Mutating an antibody Fv against a DUF6881 domain-containing protein

The site on this DUF6881 domain-containing protein from Pseudomonadota posed a problem of mixed chemistry. Aromatic and aliphatic side chains lay among charged and polar ones, many on loops, and a binder that covers such a surface has to make up for the water it strips from the polar groups. All structures and binding effects described here came from computation, and none was measured.

The target sequence, possibly one domain of the protein, was: MSSYIYSKWHNSPENYPVEFYSELNNDRFETRKVEIFKDGSLGFASQKASSKTTKLGIAAVPPLNEIANQAEFDIKTITPQQFEAKWKEATEK

The starting Fv was: VH: EVQLVQSGAEVKKPGSSVKVSCKASGGTFRKYAISWVRQAPGQGLEWMGVIYRRPVDTDYAQKFQGRVTITADESTSTAYMELSSLRSEDTAVYYCARTDNYLFFDYFDYWGQGTLVTVSS VL: NFMLTQPHSVSESPGKTVTISCTRSSGSIGGYLVQWYQQRPGSAPTTVIYRNNKRPSGVPDRFSGSIDSSSNSASLTISGLKTEDEADYYCQSLDVSTYTVVFGGGTKLTVL

Computed backbone of the complex, before any changes:
Amino acid sequence: MSSYIYSKWHNSPENYPVEFYSELNNDRFETRKVEIFKDGSLGFASQKASSKTTKLGIAAVPPLNEIANQAEFDIKTITPQQFEAKWKEATEK
Amino acid sequence: EVQLVQSGAEVKKPGSSVKVSCKASGGTFRKYAISWVRQAPGQGLEWMGVIYRRPVDTDYAQKFQGRVTITADESTSTAYMELSSLRSEDTAVYYCARTDNYLFFDYFDYWGQGTLVTVSS
Amino acid sequence: NFMLTQPHSVSESPGKTVTISCTRSSGSIGGYLVQWYQQRPGSAPTTVIYRNNKRPSGVPDRFSGSIDSSSNSASLTISGLKTEDEADYYCQSLDVSTYTVVFGGGTKLTVL
Repeated sequence: MSSYIYSKWHNSPENYPVEFYSELNNDRFETRKVEIFKDGSLGFASQKASSKTTKLGIAAVPPLNEIANQAEFDIKTITPQQFEAKWKEATEK
Repeated sequence: EVQLVQSGAEVKKPGSSVKVSCKASGGTFRKYAISWVRQAPGQGLEWMGVIYRRPVDTDYAQKFQGRVTITADESTSTAYMELSSLRSEDTAVYYCARTDNYLFFDYFDYWGQGTLVTVSS
Repeated sequence: NFMLTQPHSVSESPGKTVTISCTRSSGSIGGYLVQWYQQRPGSAPTTVIYRNNKRPSGVPDRFSGSIDSSSNSASLTISGLKTEDEADYYCQSLDVSTYTVVFGGGTKLTVL
């Protein structure tokens, strides 16, 4: 079954996202992603379609505790409904 | 720990092809992308391309598009780079490198030892 | 589509500090991540700095990375220079428009 996470990258570089919404498969590869940029714009990616600059990660997402140990990230699990709301916002421009 | 072990040196004639292997050990081959980077004698590093594994896909530098093919065999934990239509300027050391790109951390954390490919008549 | 430009060579005496620059040809340097690799003669490269200023485990704290927006460049600084630091150094970044890896031309560091 899919799992869902939210990440916030404090002080990310100018052209990188500040927030991430990710849908993960059982092997912890991203299957859908929403990125939020500093100007409030949204990027999205899936295997079927993506916005211009957003791409699914090419490596498995490590366990959340490994990411959370990095001071520049906040990370938590989210519900499928929280992900779908953001996905709909990103894909229905 | 994590190791990337490449196949041995090769001598090739112009117009032929070469296929270099990169065997990963230390356990997590399918979870990471493998890039190929070459270095001609006395020259700098030049990225050639990458293979992803879930789903399987590739990206190639424009310079090599049409001549390079990067593949992977999950059962043997081995990535391959094949370069066709070889020319003398393809003489270089070819490296494989593991990339960590799950959140845009695009750096190479482990490198193979390199494979010298010499193209001469 | 951008280039990363490094000086061809730099030299400095043991115990001193050296800085190697990496200048981005287009777009703001601070809008991207920069990595630094060390390559000793006959060896594969190894990472000494990632994500602008982070050190992998085992890299001494005398290696540091920084970004300078005014010169549109990244810098690798090596303090307390040792003879074993003699190597080639490459900066690297991602071209986000093409999702391709770009290396600088490399800098030969000589420790005299």

Binder residues carry H: for the heavy chain or L: for the light chain, and target residues have no prefix. Numbering is sequential along each chain.

Step 1 introduced H:Leu103Asp in CDR-H3. The starting design had no reliable placement on the target, so the leucine's partners were unknown. The variant underperformed in silico and was dropped. It could not be placed reliably either, leaving no contacts to explain the result.

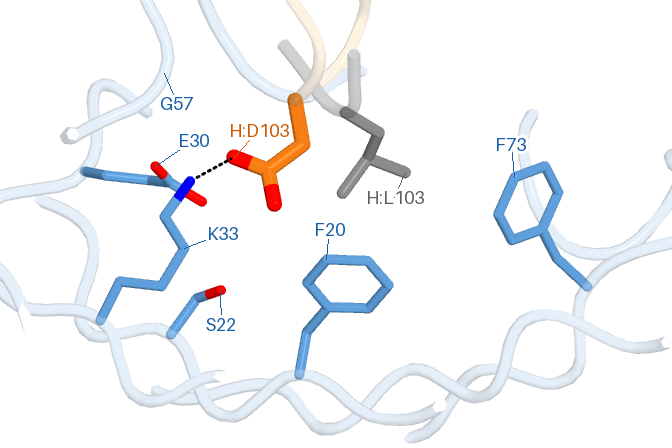
H:Leu103Asp, with the old side chain in gray, the new one in orange, and target residues including Phe20, Lys33 and Phe73 in blue. Only one of the repeated predictions is pictured each time, with dashes for its possible hydrogen bonds; the text counts only contacts that most of the models share.

Step 2 made H:Asn101Asp in the same loop, where the asparagine likewise had no assignable contacts. The variant was about level by the score, and the starting design stayed. Exchanging the amide for a carboxylate left the binding mode unresolved.

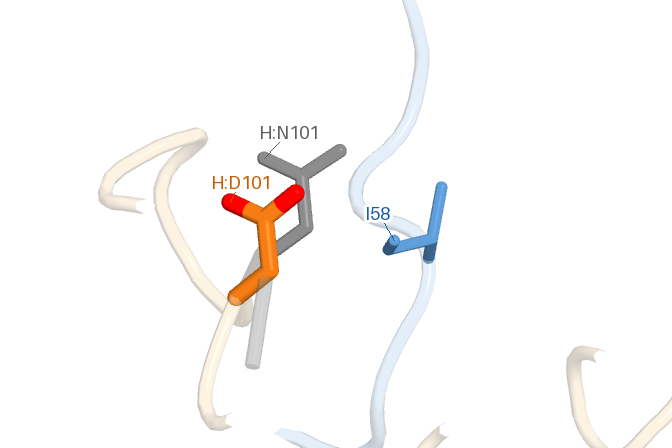
H:Asn101Asp, shown with target Ile58.

Step 3 tried H:Ile34Leu in CDR-H1, again with no known contacts for the old residue. The modelled interface improved, and this became the best design so far. The Fv now adopted a credible pose, although H:Leu34 made no persistent contact with the target. The effect was probably indirect, with the shifted methyl branch perhaps altering the packing beneath the binding loops.

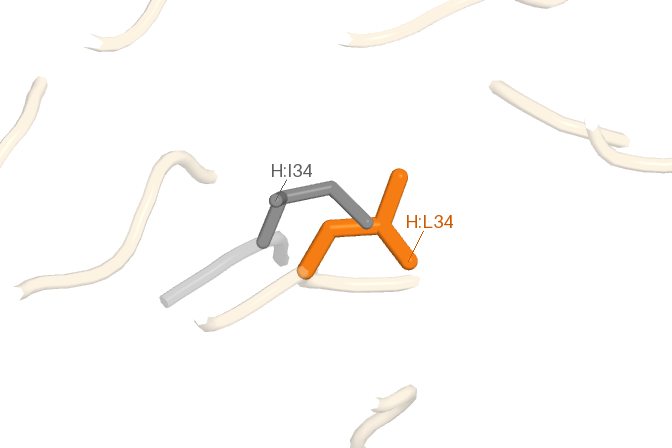
H:Ile34Leu, with no target residue near enough to be drawn.

Step 4 combined H:Arg54Asp in CDR-H2 with H:Asn101Thr. The arginine had rested against Phe29, while the asparagine had only grazed Ala59. The pair was predicted to bind more weakly and was discarded. The pose became uncertain again. A short carboxylate would be a poor substitute for arginine against an aromatic ring, but neither mutation was tested alone.

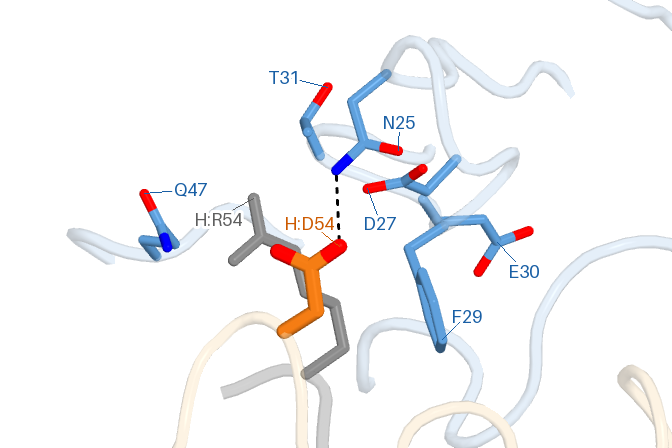
H:Arg54Asp, with target residues including Asp27, Phe29 and Glu30.

Step 5 paired H:Tyr102Glu in CDR-H3 with L:Tyr32Phe in CDR-L1. The heavy-chain tyrosine had lain against Glu30, Val61 and Pro62, and the light-chain one had brushed Pro13, Asn15 and Tyr16. This variant was far inferior by the score and was rejected. No dependable pose remained. Replacing a ring with a negative charge beside Glu30 and nonpolar residues was a plausible cause, although the lost light-chain hydroxyl may also have mattered.

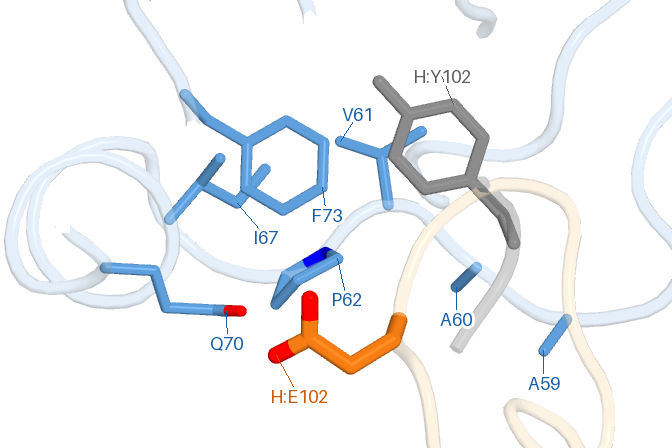
H:Tyr102Glu laid onto the earlier design's pose, with target residues including Val61, Pro62 and Ile67.

Step 6 brought H:Tyr102Trp together with L:Val96Leu in CDR-L3. The tyrosine's partners were still Glu30, Val61 and Pro62, and the valine had only just reached Tyr16 and Lys55. The variant outperformed the best design so far in silico, and both mutations were kept. H:Trp102 covered Val61, Pro62 and Ile67, L:Leu96 settled against Tyr16, and H:Phe104 gained contact with Pro17. Both larger side chains seemed to fit nonpolar surface more fully, though their contributions could not be separated.

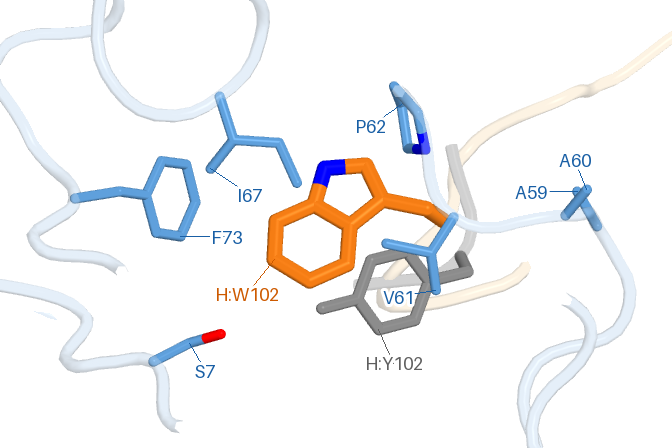
H:Tyr102Trp, with target residues including Val61, Pro62 and Ile67.

Step 7 made H:Thr99Leu in CDR-H3 and L:Gly31Asn in CDR-L1. The threonine had been in marginal contact with Ile58 and Ala59, while the glycine's backbone had hydrogen-bonded to both the backbone and the side chain of Asn15. Together the mutations were expected to hurt, and neither was retained. The Fv lost its well-defined placement. Added bulk at either position might have disturbed a loop lying close to the target.

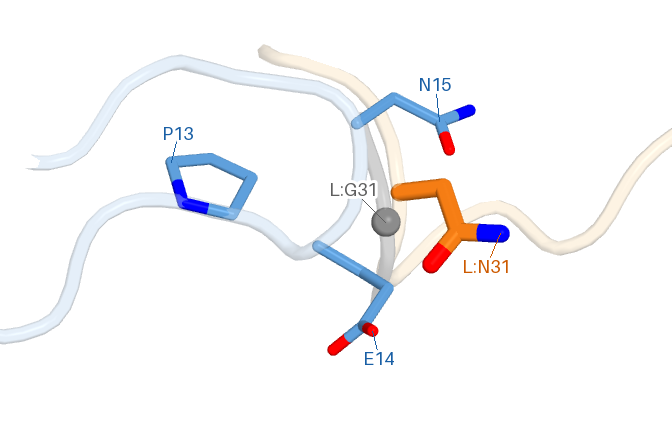
L:Gly31Asn, shown with target Pro13, Glu14 and Asn15.

Step 8 tested H:Arg54Lys. By then the arginine formed a salt bridge with Asp27 as well as leaning on Phe29. Predicted binding was essentially unchanged, so arginine stayed. Lysine kept the Phe29 contact without the salt bridge, and a separate bridge between L:Lys54 and Glu72 also disappeared. These ion pairs apparently contributed little, as is common where water competes for the charges.

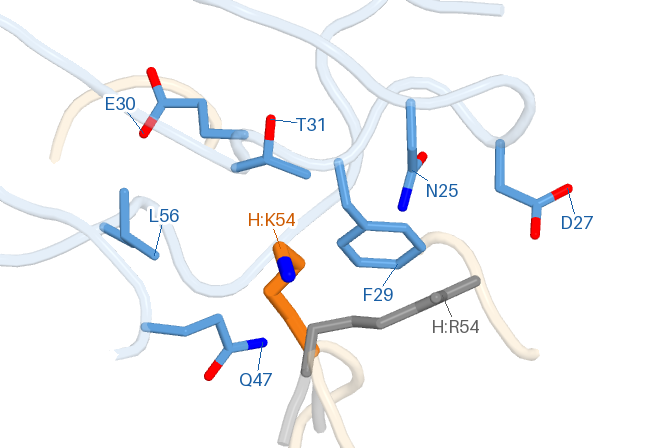
H:Arg54Lys, with target residues including Asp27 and Phe29.

Step 9 made L:Gly31Trp on its own, at the glycine whose backbone bonded to Asn15. The modelled interface deteriorated, and the mutation was set aside. Tryptophan lay against Glu14 and Asn15 and hydrogen-bonded to Glu14. Elsewhere, H:Thr99 gained packing with Ile58, and L:Tyr99 bonded to the Thr54 backbone. The backbone pairing with Asn15 survived, but the bond to its side chain did not. That loss, or strain in a loop suited to glycine, may have outweighed the added contacts.

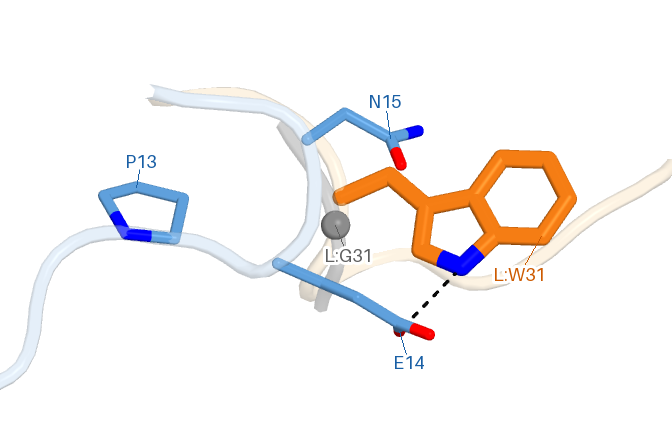
L:Gly31Trp, shown with target Pro13, Glu14 and Asn15.

Step 10 altered CDR-L3 with L:Ser97Asp and L:Tyr99Trp. The serine had no lasting target contact, and the tyrosine had rested on Lys55. The result was superior by the score, and both mutations were carried forward. L:Asp97 also lacked a steady partner, and L:Trp99 still rested on Lys55, so the contacts did not explain the gain. A broader ring against the lysine or longer-range attraction from the new carboxylate were both possible.

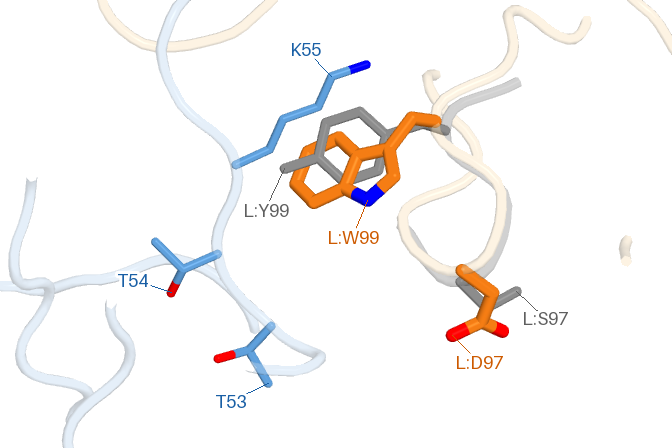
L:Tyr99Trp and L:Ser97Asp, shown with target Thr53, Thr54 and Lys55.

Step 11 combined H:Leu103Phe with L:Gly31Phe. The leucine had nestled among Trp9, Phe20 and Phe73, and the glycine still bonded to Asn15. The combination underperformed in silico and was dropped. H:Phe103 kept Phe20 and Phe73 but lost Trp9. L:Phe31 touched Glu14 and Asn15 and, like tryptophan, kept the backbone pairing while losing the bond to the Asn15 side chain. The light-chain mutation might have accounted for the decline, so the effect of H:Phe103 remained uncertain.

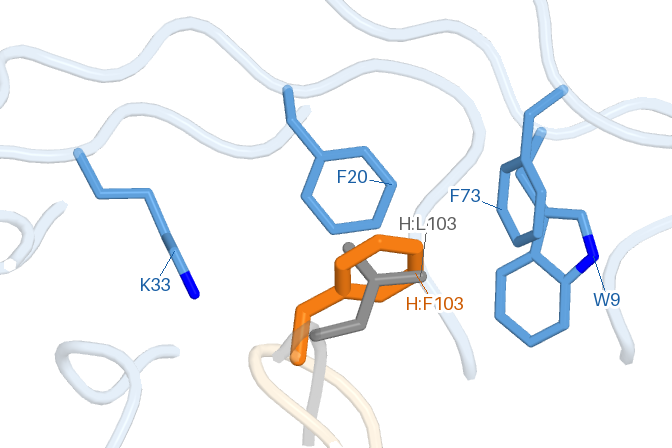
H:Leu103Phe, shown with target Trp9, Phe20, Lys33 and Phe73.

Step 12 introduced H:Tyr52Asn in CDR-H2, where the ring had sat against Ile58. The modelled interface neither improved nor deteriorated appreciably, and tyrosine was retained. Asparagine reached Ile58 too, suggesting that this contact did not require an aromatic ring.

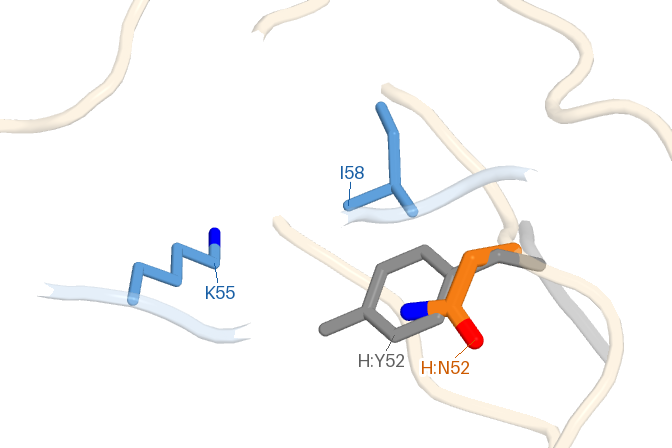
H:Tyr52Asn, shown with target Lys55 and Ile58.

Step 13 added a hydroxyl in CDR-H3 through H:Phe104Tyr. The phenylalanine had contacted Trp9, Tyr16, Pro17 and Phe20. The variant was predicted to bind more tightly and became the best design so far. Tyrosine stayed against Tyr16 and Pro17, gave up Trp9 and Phe20, and formed a hydrogen bond with Glu35. Supplying a partner to a carboxylate beside the aromatic patch was probably worth more than the lost packing.

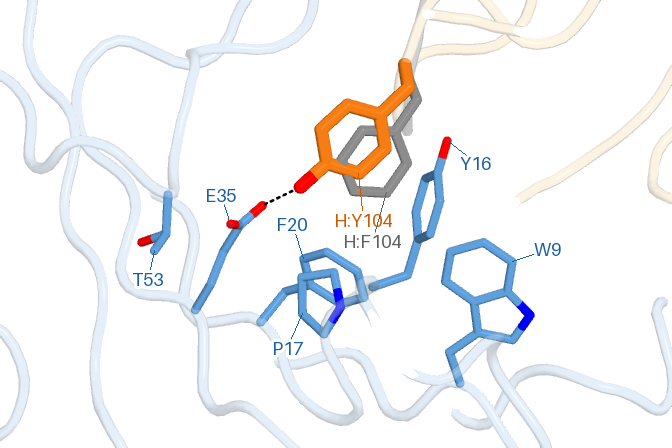
H:Phe104Tyr, with target residues including Tyr16, Pro17 and Glu35.

Step 14 made H:Phe105Leu at the next position, whose ring had pressed against Ile58. It proved inferior by the score, and phenylalanine stayed. Leucine still touched Ile58, and H:Arg54 gained a hydrogen bond to the Gly57 backbone, so the contacts gave no clear explanation. The smaller side chain may have filled the space less completely.

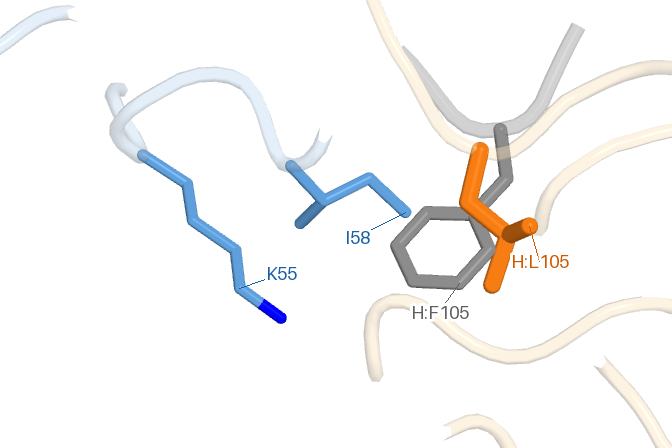
H:Phe105Leu, shown with target Lys55 and Ile58.

Step 15 repeated H:Leu103Asp, now in a design where the leucine lay among Trp9, Phe20 and Phe73. The modelled interface deteriorated sharply, and the mutation was rejected. Aspartate retained only Phe20, although H:Tyr52 picked up Lys55 and H:Tyr104 picked up Phe20. The likely cost was losing hydrophobic packing while drawing a carboxylate out of water into an aromatic cluster.

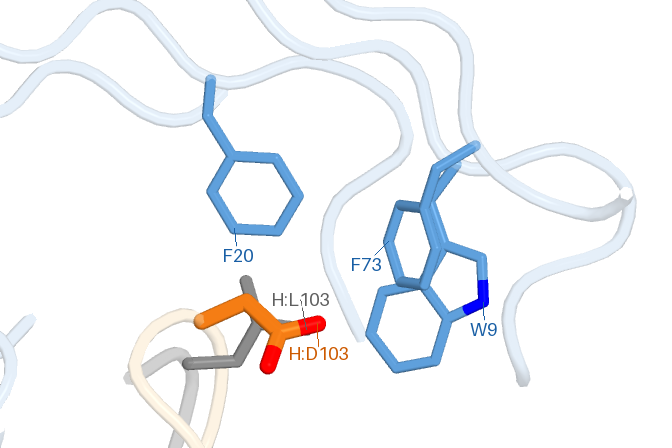
H:Leu103Asp, shown with target Trp9, Phe20 and Phe73.

Step 16 joined L:Tyr32Gly with L:Arg51Asn in CDR-L2. The tyrosine had lain against Asn15 and hydrogen-bonded to it. The arginine had made a hydrogen bond with Gln70, a salt bridge with Glu72 and a packing contact with Phe73. The pair was predicted to bind much more weakly and was discarded. L:Gly32 merely skimmed Pro13 and Tyr16, and L:Asn51 had no stable partner. L:Gly30 gained a backbone bond with Glu14, but L:Gly31 lost its bond to the Asn15 side chain and H:Ala33 lost Ile58. Shortening both side chains apparently stripped away much of the light chain's hold, with the share of each unknown.

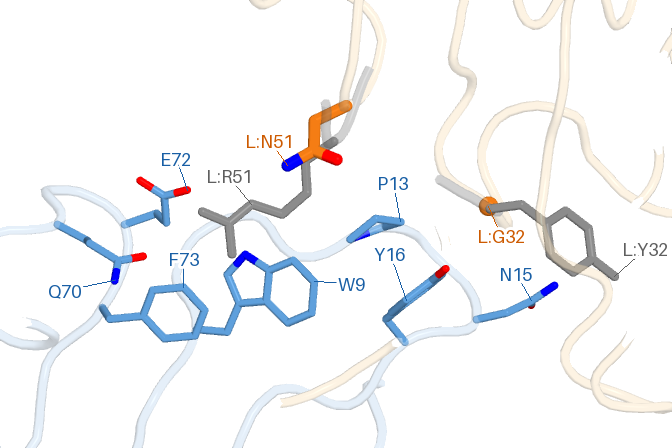
L:Tyr32Gly and L:Arg51Asn, with target residues including Asn15, Gln70, Glu72 and Phe73.

Step 17 tried L:Gly31His, again replacing the glycine bonded to Asn15. The mutation was expected to hurt and was not kept. Histidine touched Glu14 and Asn15 and preserved the backbone pairing, but lost the bond to the Asn15 side chain. Tryptophan and phenylalanine had done the same, suggesting that glycine allowed a backbone geometry that larger residues disturbed.

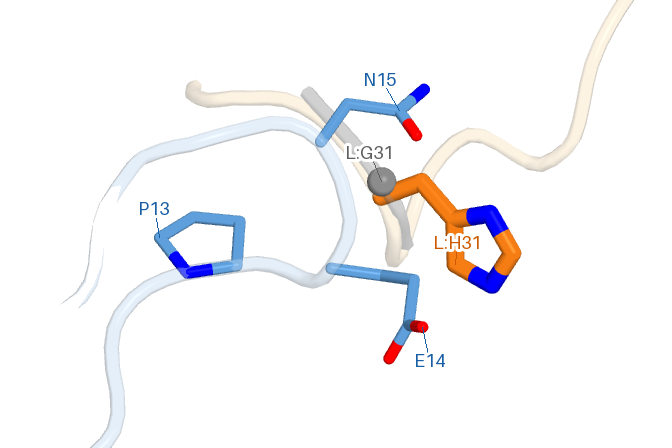
L:Gly31His, shown with target Pro13, Glu14 and Asn15.

The best design overall came from step 13 and carried H:Ile34Leu, H:Tyr102Trp, H:Phe104Tyr, L:Val96Leu, L:Ser97Asp and L:Tyr99Trp. It was far superior to the start by the score, and its interface was predicted with confidence.

Its sequence was: VH: EVQLVQSGAEVKKPGSSVKVSCKASGGTFRKYALSWVRQAPGQGLEWMGVIYRRPVDTDYAQKFQGRVTITADESTSTAYMELSSLRSEDTAVYYCARTDNWLYFDYFDYWGQGTLVTVSS VL: NFMLTQPHSVSESPGKTVTISCTRSSGSIGGYLVQWYQQRPGSAPTTVIYRNNKRPSGVPDRFSGSIDSSSNSASLTISGLKTEDEADYYCQSLDLDTWTVVFGGGTKLTVL

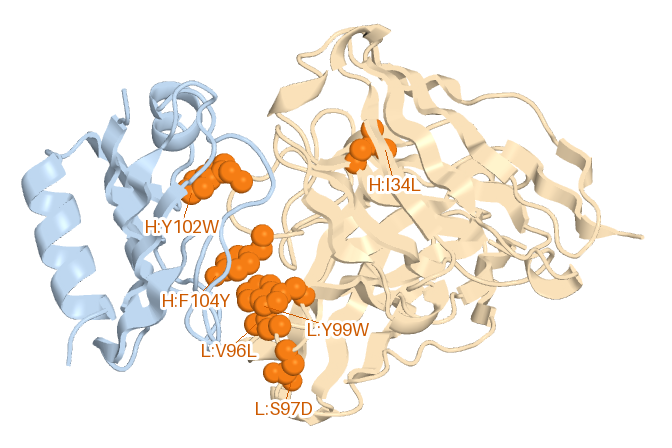
The whole final complex, with the target in pale blue, the binder in pale orange, and side chains that differ from the start as orange spheres.

The predictions favored a largely hydrophobic CDR-H3. It placed a broad ring at H:Trp102 over Val61, Pro62 and Ile67, an aliphatic H:Leu103 among Trp9, Phe20 and Phe73, and an aromatic H:Phe105 against Ile58. H:Tyr104 combined ring packing with a hydrogen bond to Glu35, and leucine was preferred at H:34 without any steady target contact. In the light chain, the favored design held Asn15 through L:Gly31 and L:Tyr32 and reached Gln70, Glu72 and Phe73 with the long, positive L:Arg51. L:Leu33 and L:Leu96 met Tyr16, while Lys55 lay against L:Trp99 and paired with H:Asp59.

The predictions argued against aspartate at H:103, leucine at H:105 and bulky residues at L:31. On the less direct evidence of paired mutations, they also disfavored acidic residues at H:102 and H:54, and shortening L:Tyr32 and L:Arg51 together. H:52 tolerated asparagine and H:54 tolerated lysine. Overall, the modelled site favored well-fitted nonpolar side chains with the neighboring hydrogen bonds intact, and extra contacts alone were no assurance of a better design.